The binder covered a patch of β-strands and adjoining loops on a cupin type-2 domain-containing protein from Bacillota. All structures and outcomes described here were computed, and none was measured in an assay.

Target sequence: MQVQLIRPPKPAADGVSAEMIHNCQDMQVVLIQLSPGGALPVSTSSSSVSLQVVSGRCELVAGAEWVEARAGTMWFYPPGEPFGVRATDEPATVLATYAPRP

Starting binder, an 85-residue minibinder and the initial baseline: SLKSRKLSAADRRALMSIKIFLQMGNRELFERQLRSFLRDFKRRVAEDPEGNEAYFREMLREMREFFARRSPEALRIYDRIAAEV

Backbone model:
Amino acid sequence: MQVQLIRPPKPAADGVSAEMIHNCQDMQVVLIQLSPGGALPVSTSSSSVSLQVVSGRCELVAGAEWVEARAGTMWFYPPGEPFGVRATDEPATVLATYAPRP
Amino acid sequence: SLKSRKLSAADRRALMSIKIFLQMGNRELFERQLRSFLRDFKRRVAEDPEGNEAYFREMLREMREFFARRSPEALRIYDRIAAEV
């Protein structure tokens, strides 16, 4: 059993950083830290992806649009569907889960 | 393999983030953050060559070994960006 405590954001060189929470063949869990104006650019994956906003406020990709999201919001993307997250005027912490590991 | 005692906490976090974005398949963030990281170290070496040159060379060697073990593609990207900065 593995227990992880999500820590406050650390400074990031270009507004986004990552910390590996869990990594095995079946899944990868990454904590994404966003400064204001920072982004995880829109991309795709061969894996299923979920993005869960842990703290703060940000925007997530929903088709052709960016939709506002805050702590408690969780989005699911099937393989090949574009996903992304961007902070606006405050920092955000987002948990990204990939199944399987990309 | 990078030894944690030789890297500052900030350097370790930056390097870990670079590795994670490569693992996630986010080539744009991988290249952008790798370039920024290497430029910052080159600047630090220029400011204090006696204090930083050996450290920078060792880190470059260890990073290259890491990317070489990952894939020929990762190594090619690393070499291109390291030569660019």
């Amino acid at each position: 059993m593995q227990v992880q405590l999500i820590r406050p954001p650390k400074p990031a060189a270009d507004g986004v950083s990552a910390e590996m929470i869990h990594n095995c063949q079946d899944m990868q869990v990454v904590l994404i830290q966003l400064s204001p104006g920072g982004a995880l650019p829109v991309s795709t994956s061969s894996s299923s992806v979920s993005l869960q906003v842990v703290s703060g406020r940000c925007e997530l990709v929903a088709g052709a649009e960016w939709v506002e999201a805050r702590a408690g919001t969780m989005w699911f993307y099937p393989p090949g569907e574009p996903f992304g997250v961007r902070a606006t005027d405050e920092p955000a912490t987002v948990l990204a889960t990939y199944a399987p590991r990309p | 393999s990078l030894k944690s005692r030789k890297l500052s906490a900030a350097d370790r976090r930056a390097l870990m983030s670079i590795k994670i974005f490569l693992q996630m398949g986010n080539r744009e963030l991988f290249e952008r953050q790798l370039r920024s990281f290497l430029r910052d170290f080159k600047r630090r070496v220029a400011e204090d060559p006696e204090g930083n040159e050996a450290y920078f060379r060792e880190m470059l060697r260890e990073m290259r070994e890491f990317f070489a073990r990952r894939s020929p593609e990762a190594l090619r990207i690393y070499d291109r960006i390291a030569a660019e900065v």

Substitutions refer to the binder, and each mutant was built on and compared with the baseline, the best design up to that point.

## Mutant 1

Arg13Gln with Arg32Leu left the binder predicted to be weaker. Binder Arg13, on helix 1, had rested against target Lys10 despite their like charges, while Arg32, on helix 2, had formed a salt bridge with target Asp14. The mutant could not be placed reliably on the target, possibly because leucine cannot maintain that bridge.

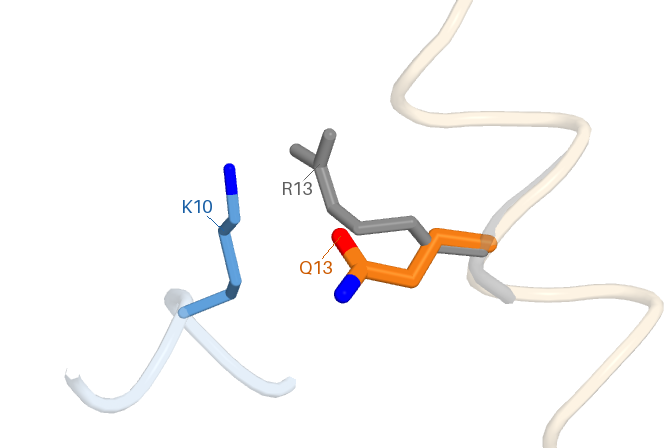
Arg13Gln overlaid on the baseline pose near target Lys10, with the old side chain gray, the new one orange and target residues blue. In every panel, a dashed line is a polar contact in that particular model; the text goes by what most predictions agree on, which may be fewer bonds.

## Mutant 2

With Arg13Glu and Gln23Arg, binding was expected to decrease relative to the baseline. Glutamate could in principle complement target Lys10, but no dependable pose emerged. Binder Gln23, on helix 1, had only grazed target Met20, Asn23, Gln28 and Pro102, where a long cation may have fitted poorly.

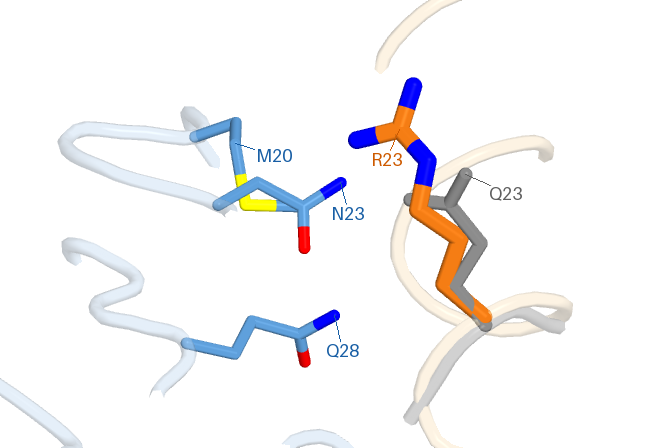
Gln23Arg overlaid on the baseline pose near target Met20, Asn23 and Gln28.

## Mutant 3

The Gln23Arg/Met24Tyr mutant probably bound less strongly, according to the prediction. Binder Met24, on helix 1, had nestled against target Val30, Ile32 and Tyr98. A rigid ring may have suited this hydrophobic patch less than flexible methionine, although the mutant's placement was uncertain and Arg23 could also have been responsible.

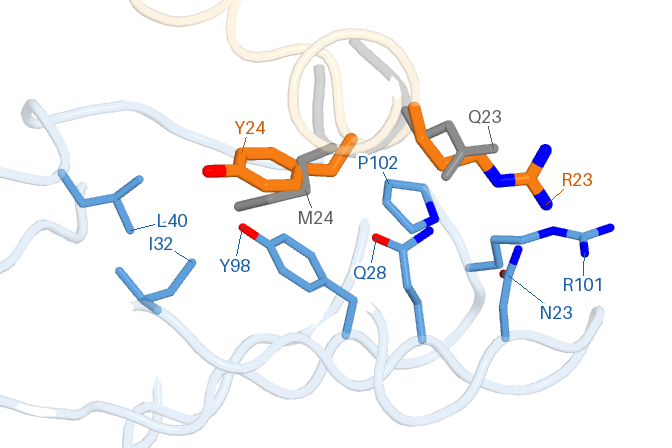
Met24Tyr and Gln23Arg overlaid on the baseline pose near target Gln28, Ile32 and Tyr98.

## Mutant 4

Arg13Met, Gln23Leu, Leu29Phe and Arg32Gln together gave a weaker predicted binder. Binder Leu29, on helix 2, had lain against target Val16, Leu40 and Pro41. Phenylalanine added bulk there and glutamine removed the charge facing target Asp14, but without a settled pose neither could be singled out.

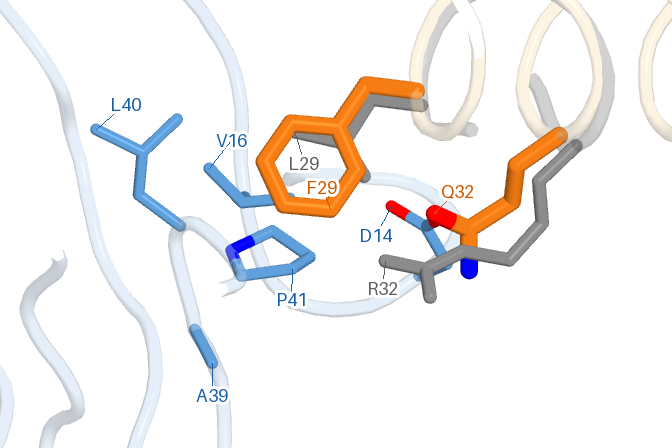
Leu29Phe and Arg32Gln overlaid on the baseline pose near target Asp14, Val16, Leu40 and Pro41.

## Mutant 5

Once Arg13Glu, Ser17Glu, Ile20Met and Gln23Leu were introduced, binding was expected to fall. On helix 1, binder Ser17 had hydrogen-bonded to the backbone of target Ala18, and Ile20 had contacted target Ala18, Glu19, Met20 and Val30. Longer side chains may have crowded these strands, though the resulting complex was too uncertain to tell.

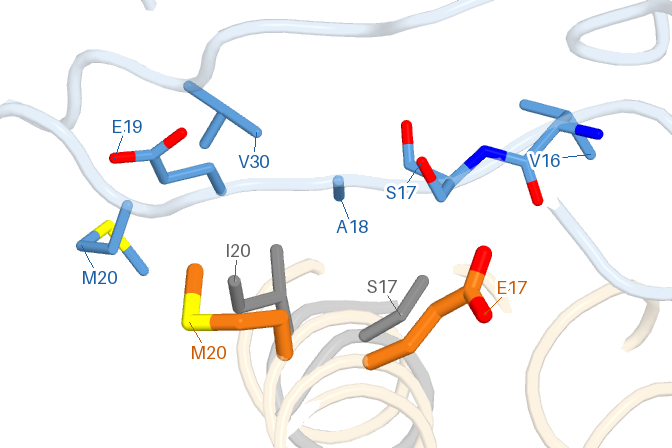
Ile20Met and Ser17Glu overlaid on the baseline pose near target Ala18, Glu19, Met20 and Val30.

## Mutant 6

The Met24Ser/Arg32His mutant was predicted to bind less strongly and lacked a well-defined pose. Serine is small and polar for the patch around target Ile32, while histidine, shorter than arginine and mostly neutral, is a poorer partner for target Asp14. Either could have accounted for the decline.

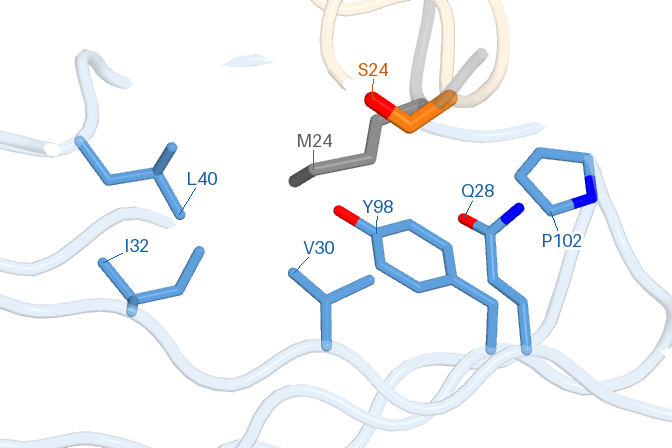
Met24Ser overlaid on the baseline pose near target Val30, Ile32 and Tyr98.

## Mutant 7

Arg13Asn, Ile20Leu, Met24Leu and Glu28Ser left the modelled binder weaker. Binder Glu28, on helix 2, had touched target Pro41. The leucines preserved hydrophobicity but altered the shape presented to target Val30, which may have mattered; no trustworthy pose was available to confirm this.

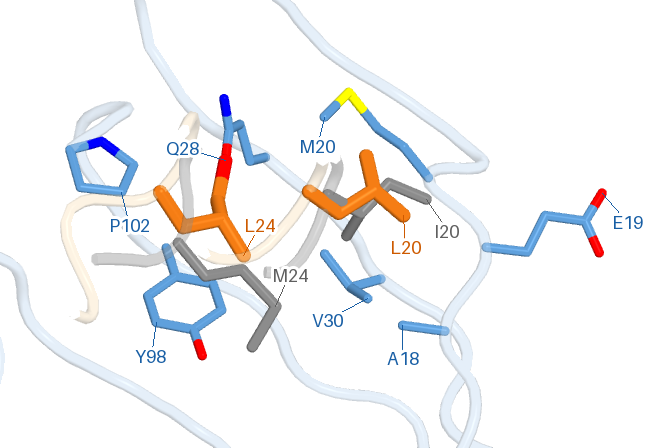
Met24Leu and Ile20Leu near target Met20, Val30 and Tyr98.

## Mutant 8

For Phe21Glu with Gln23Asn, binding was expected to drop below the baseline. The ring of binder Phe21, on helix 1, had covered target Ser17, Ala18 and Leu40. A carboxylate would plausibly be costly to bury on this largely nonpolar surface, and the mutant found no convincing placement.

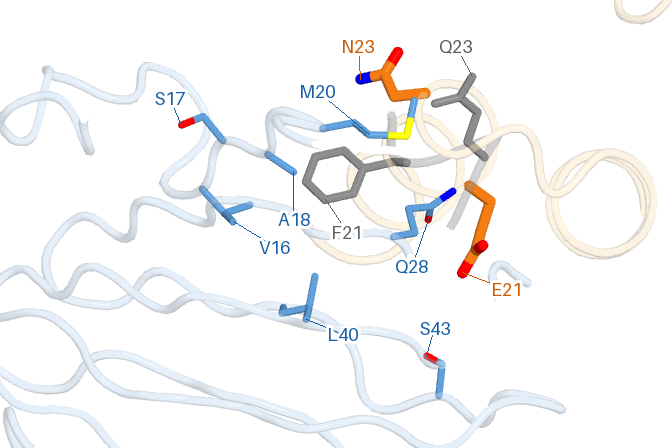
Phe21Glu and Gln23Asn near target Ala18, Met20, Gln28 and Leu40.

## Mutant 9

The Gln23Leu/Arg32Met mutant probably bound more weakly, by prediction. Its position on the target was unresolved. Methionine retained much of arginine's length without its charge, again suggesting a role for the bridge to target Asp14, although Leu23 was not tested separately.

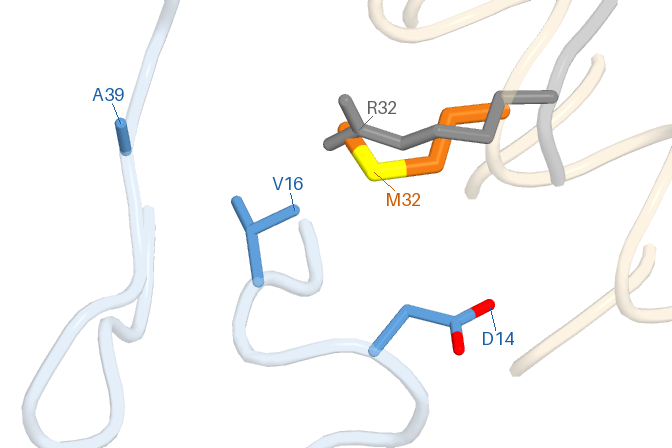
Arg32Met near target Asp14, Val16 and Ala39.

## Mutant 10

Arg13Met with Ser36Ala yielded a weaker computed binder, with no reliable pose. Methionine removed the like charge beside target Lys10, and binder Ser36, on helix 2, had merely brushed target Ala13. The earlier contacts did not explain the loss.

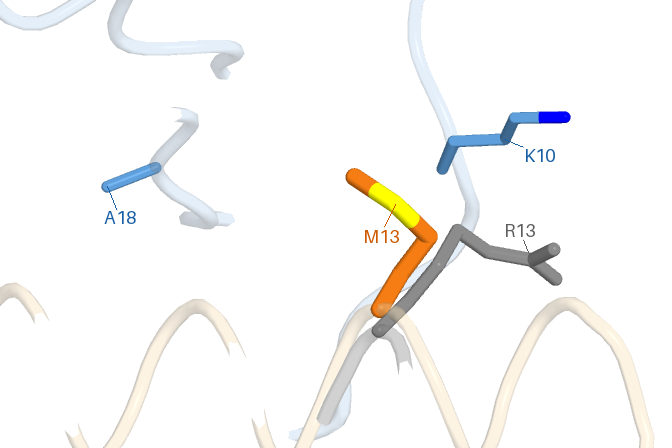
Arg13Met near target Lys10 and Ala18.

## Mutant 11

With Ile20Val and Gln23Met, binding was expected to increase over the baseline. Binder Val20 retained the contacts of isoleucine with a smaller β-branched side chain. Where glutamine had made only glancing contact, Met23 settled against target Met20 and formed a backbone hydrogen bond to target Gln28. This closer fit may have outweighed the lost contact between binder Leu29 and target Leu40. Both substitutions were carried forward.

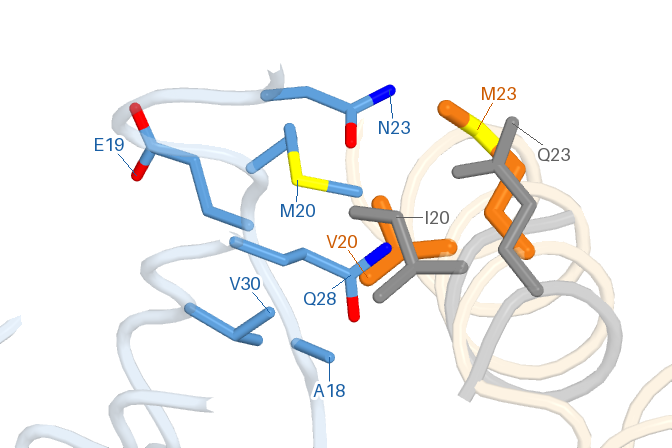
Ile20Val and Gln23Met near target Ala18, Met20, Gln28 and Val30.

## Mutant 12

The Asn26Gln/Glu50Asp mutant was predicted to bind about as strongly as the baseline. Both sites lay in binder loops. Asn26 had skimmed target Leu40, whereas the longer glutamine rested on it and hydrogen-bonded to target Ser43; position 50 made no lasting contact with either side chain. The added contacts brought no evident net gain, and the baseline was retained.

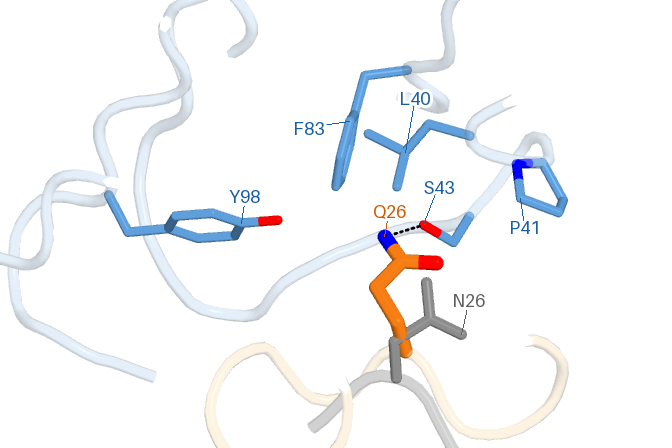
Asn26Gln near target Leu40, Pro41 and Ser43.

## Mutant 13

Lys19Leu, Ser36Pro, Glu50Asp and Asn52Asp left the binder stronger in the prediction. None of these sites, in helix 1, helix 2 and a loop, contacted the target persistently before or after. Elsewhere, binder Phe21 gained contact with target Leu40, while binder Ser17, Val20 and Leu29 lost packing against target Ser17, Glu19 and Val16, respectively. The benefit was presumably indirect, and all four substitutions entered the baseline.

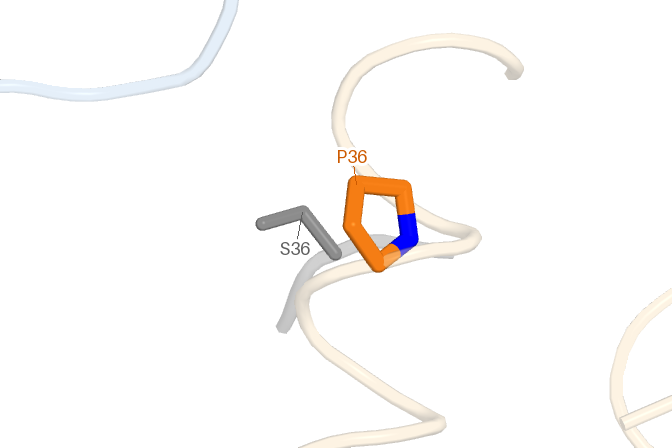
Ser36Pro, with no target residue close enough to be drawn.

## Mutant 14

Once Leu7Ile and Pro36Ser were introduced, binding was expected to decrease sharply. Binder position 7, in a loop, stayed clear of the target, and the restored Ser36 just reached target Ala13. Binder Met24 and Leu29 gained contacts with target Leu40 and Val16, respectively, but Met23 lost its backbone hydrogen bond to target Gln28. These shifts did not readily explain so large a decline.

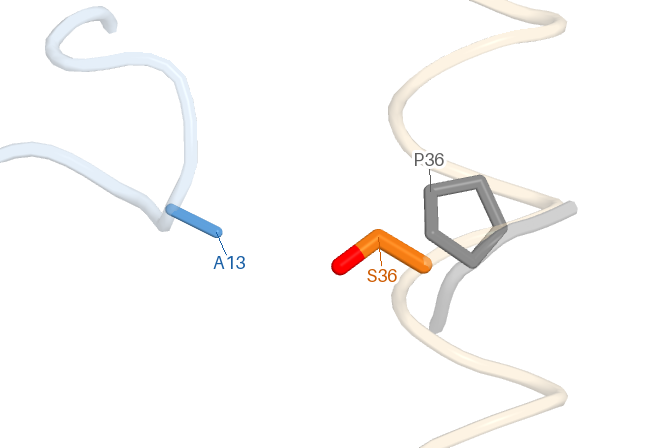
Pro36Ser near target Ala13.

## Mutant 15

The Asn26Gln/Pro36Ser mutant was predicted to bind far less strongly and could not be positioned with confidence. Binder Asn26 had lightly touched target Leu40 and Ser43. Because Gln26 had been tolerated in mutant 12, and mutant 14 had also lost Pro36, the proline may have supported this baseline through the shape of helix 2.

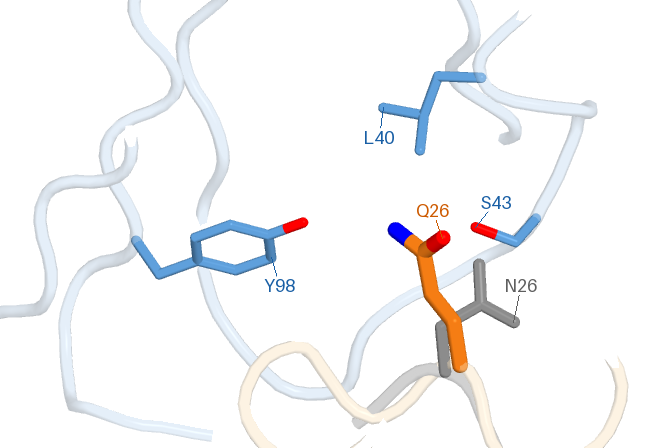
Asn26Gln overlaid on the baseline pose near target Leu40, Ser43 and Tyr98.

## Mutant 16

Pro36Ser with Phe37Tyr made the binder far stronger in the prediction. Neither helix 2 position had held a steady contact, but the pose now shifted: Tyr37 lay against target Pro9, and Ser36 grazed target Lys10 and Ala13. Binder Ala10 and Asp11 also closed onto target Pro9, and binder Asp40 hydrogen-bonded to the backbone of target Lys10.

Aromatic rings pair well with proline, and the hydroxyl may have suited this loop better than plain phenylalanine. Since Pro36Ser had twice accompanied large losses, Tyr37 was the likelier source of the gain, though it was never tested alone. This mutant became the baseline.

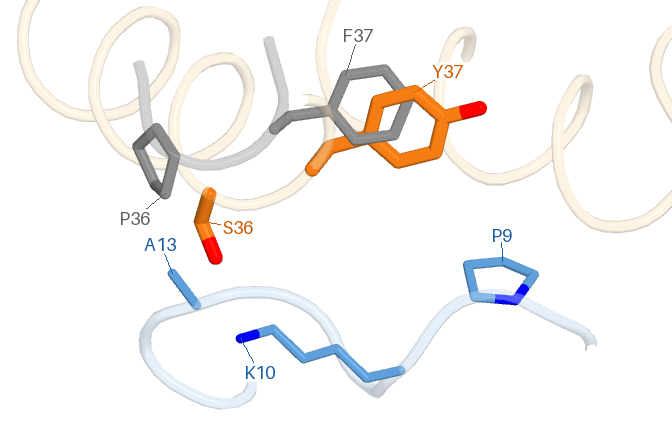
Phe37Tyr and Pro36Ser near target Pro9, Lys10 and Ala13.

## Mutant 17

With Met24Arg and Arg32Tyr, binding was expected to fall steeply. The pair put a charge at the position facing target Val30, Ile32 and Tyr98 and removed the one facing target Asp14. Either mismatch could explain why no credible pose remained.

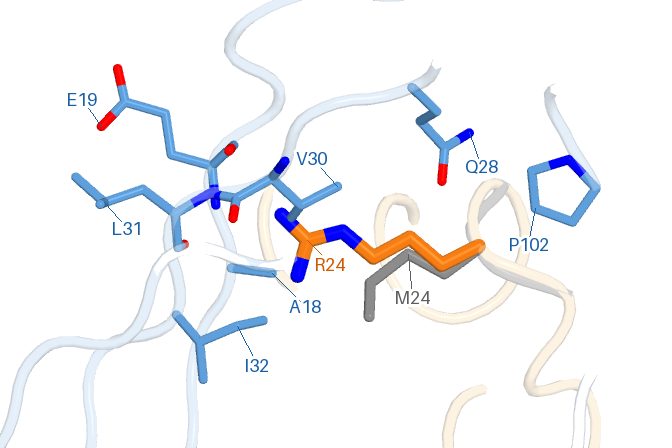
Met24Arg overlaid on the baseline pose near target Gln28, Val30 and Ile32.

## Mutant 18

The Leu29Glu/Arg32Trp/Arg43Phe/Tyr55Phe mutant was predicted to bind much less strongly, and its placement was doubtful. Binder Leu29 had contacted target Asp14 and Pro41, so glutamate may have repelled Asp14 just as Trp32 abolished the salt bridge to it. Any benefit from removing the like charge of binder Arg43 (helix 2) near target Lys10 was not apparent. Binder Tyr55, on helix 3, had made no sustained contact.

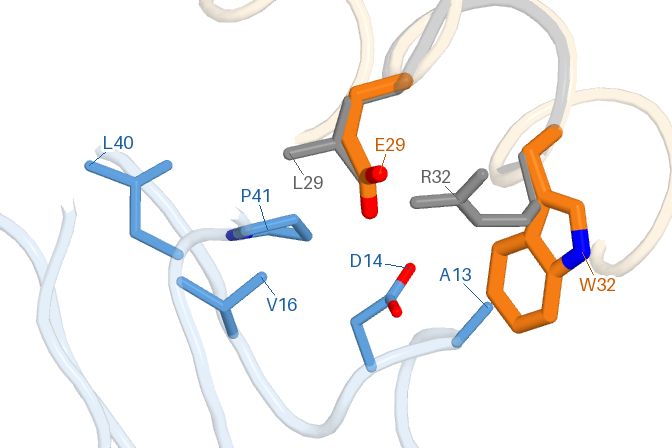
Leu29Glu and Arg32Trp overlaid on the baseline pose near target Asp14, Val16 and Pro41.

## Final design and target preferences

Mutant 16 was the best design overall, with a confidently modelled interface and far stronger predicted binding than the start. It carried Lys19Leu, Ile20Val, Gln23Met, Phe37Tyr, Glu50Asp and Asn52Asp, with position 36 back at serine.

Final sequence: SLKSRKLSAADRRALMSILVFLMMGNRELFERQLRSYLRDFKRRVAEDPDGDEAYFREMLREMREFFARRSPEALRIYDRIAAEV

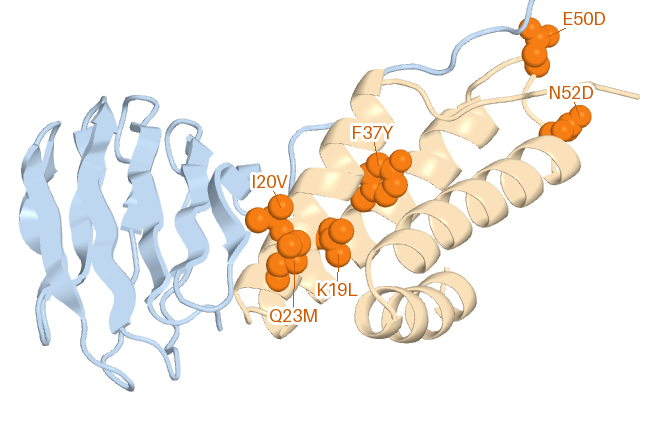
The final complex, with the target pale blue, the binder pale orange and side chains that differ from the start as orange spheres.

On the target's strands, the predictions favored a hydrophobic face on binder helix 1: compact Val20 over target Ala18, Met20 and Val30, aromatic Phe21 between target Val16 and Leu40, and flexible methionines at 23 and 24 against target Met20 and the Val30/Ile32/Tyr98 patch, respectively. Small, polar binder Ser17 bonded to the target Ala18 backbone.

Along the target's loops, the favored helix 2 offered nonpolar Leu29 to target Pro41, cationic Arg32 to target Asp14 and aromatic Tyr37 to target Pro9. Binder Gln33, Asp40 and Arg44 hydrogen-bonded to the target backbone, and binder Glu47 formed a salt bridge with target Arg7.

The predictions argued against charges at binder positions 21, 24 and 29, and against replacing Met24 or Arg32. Replacing binder Arg13 never helped, despite its like charge near target Lys10. Because every mutant combined substitutions, these preferences remained inferences rather than isolated effects.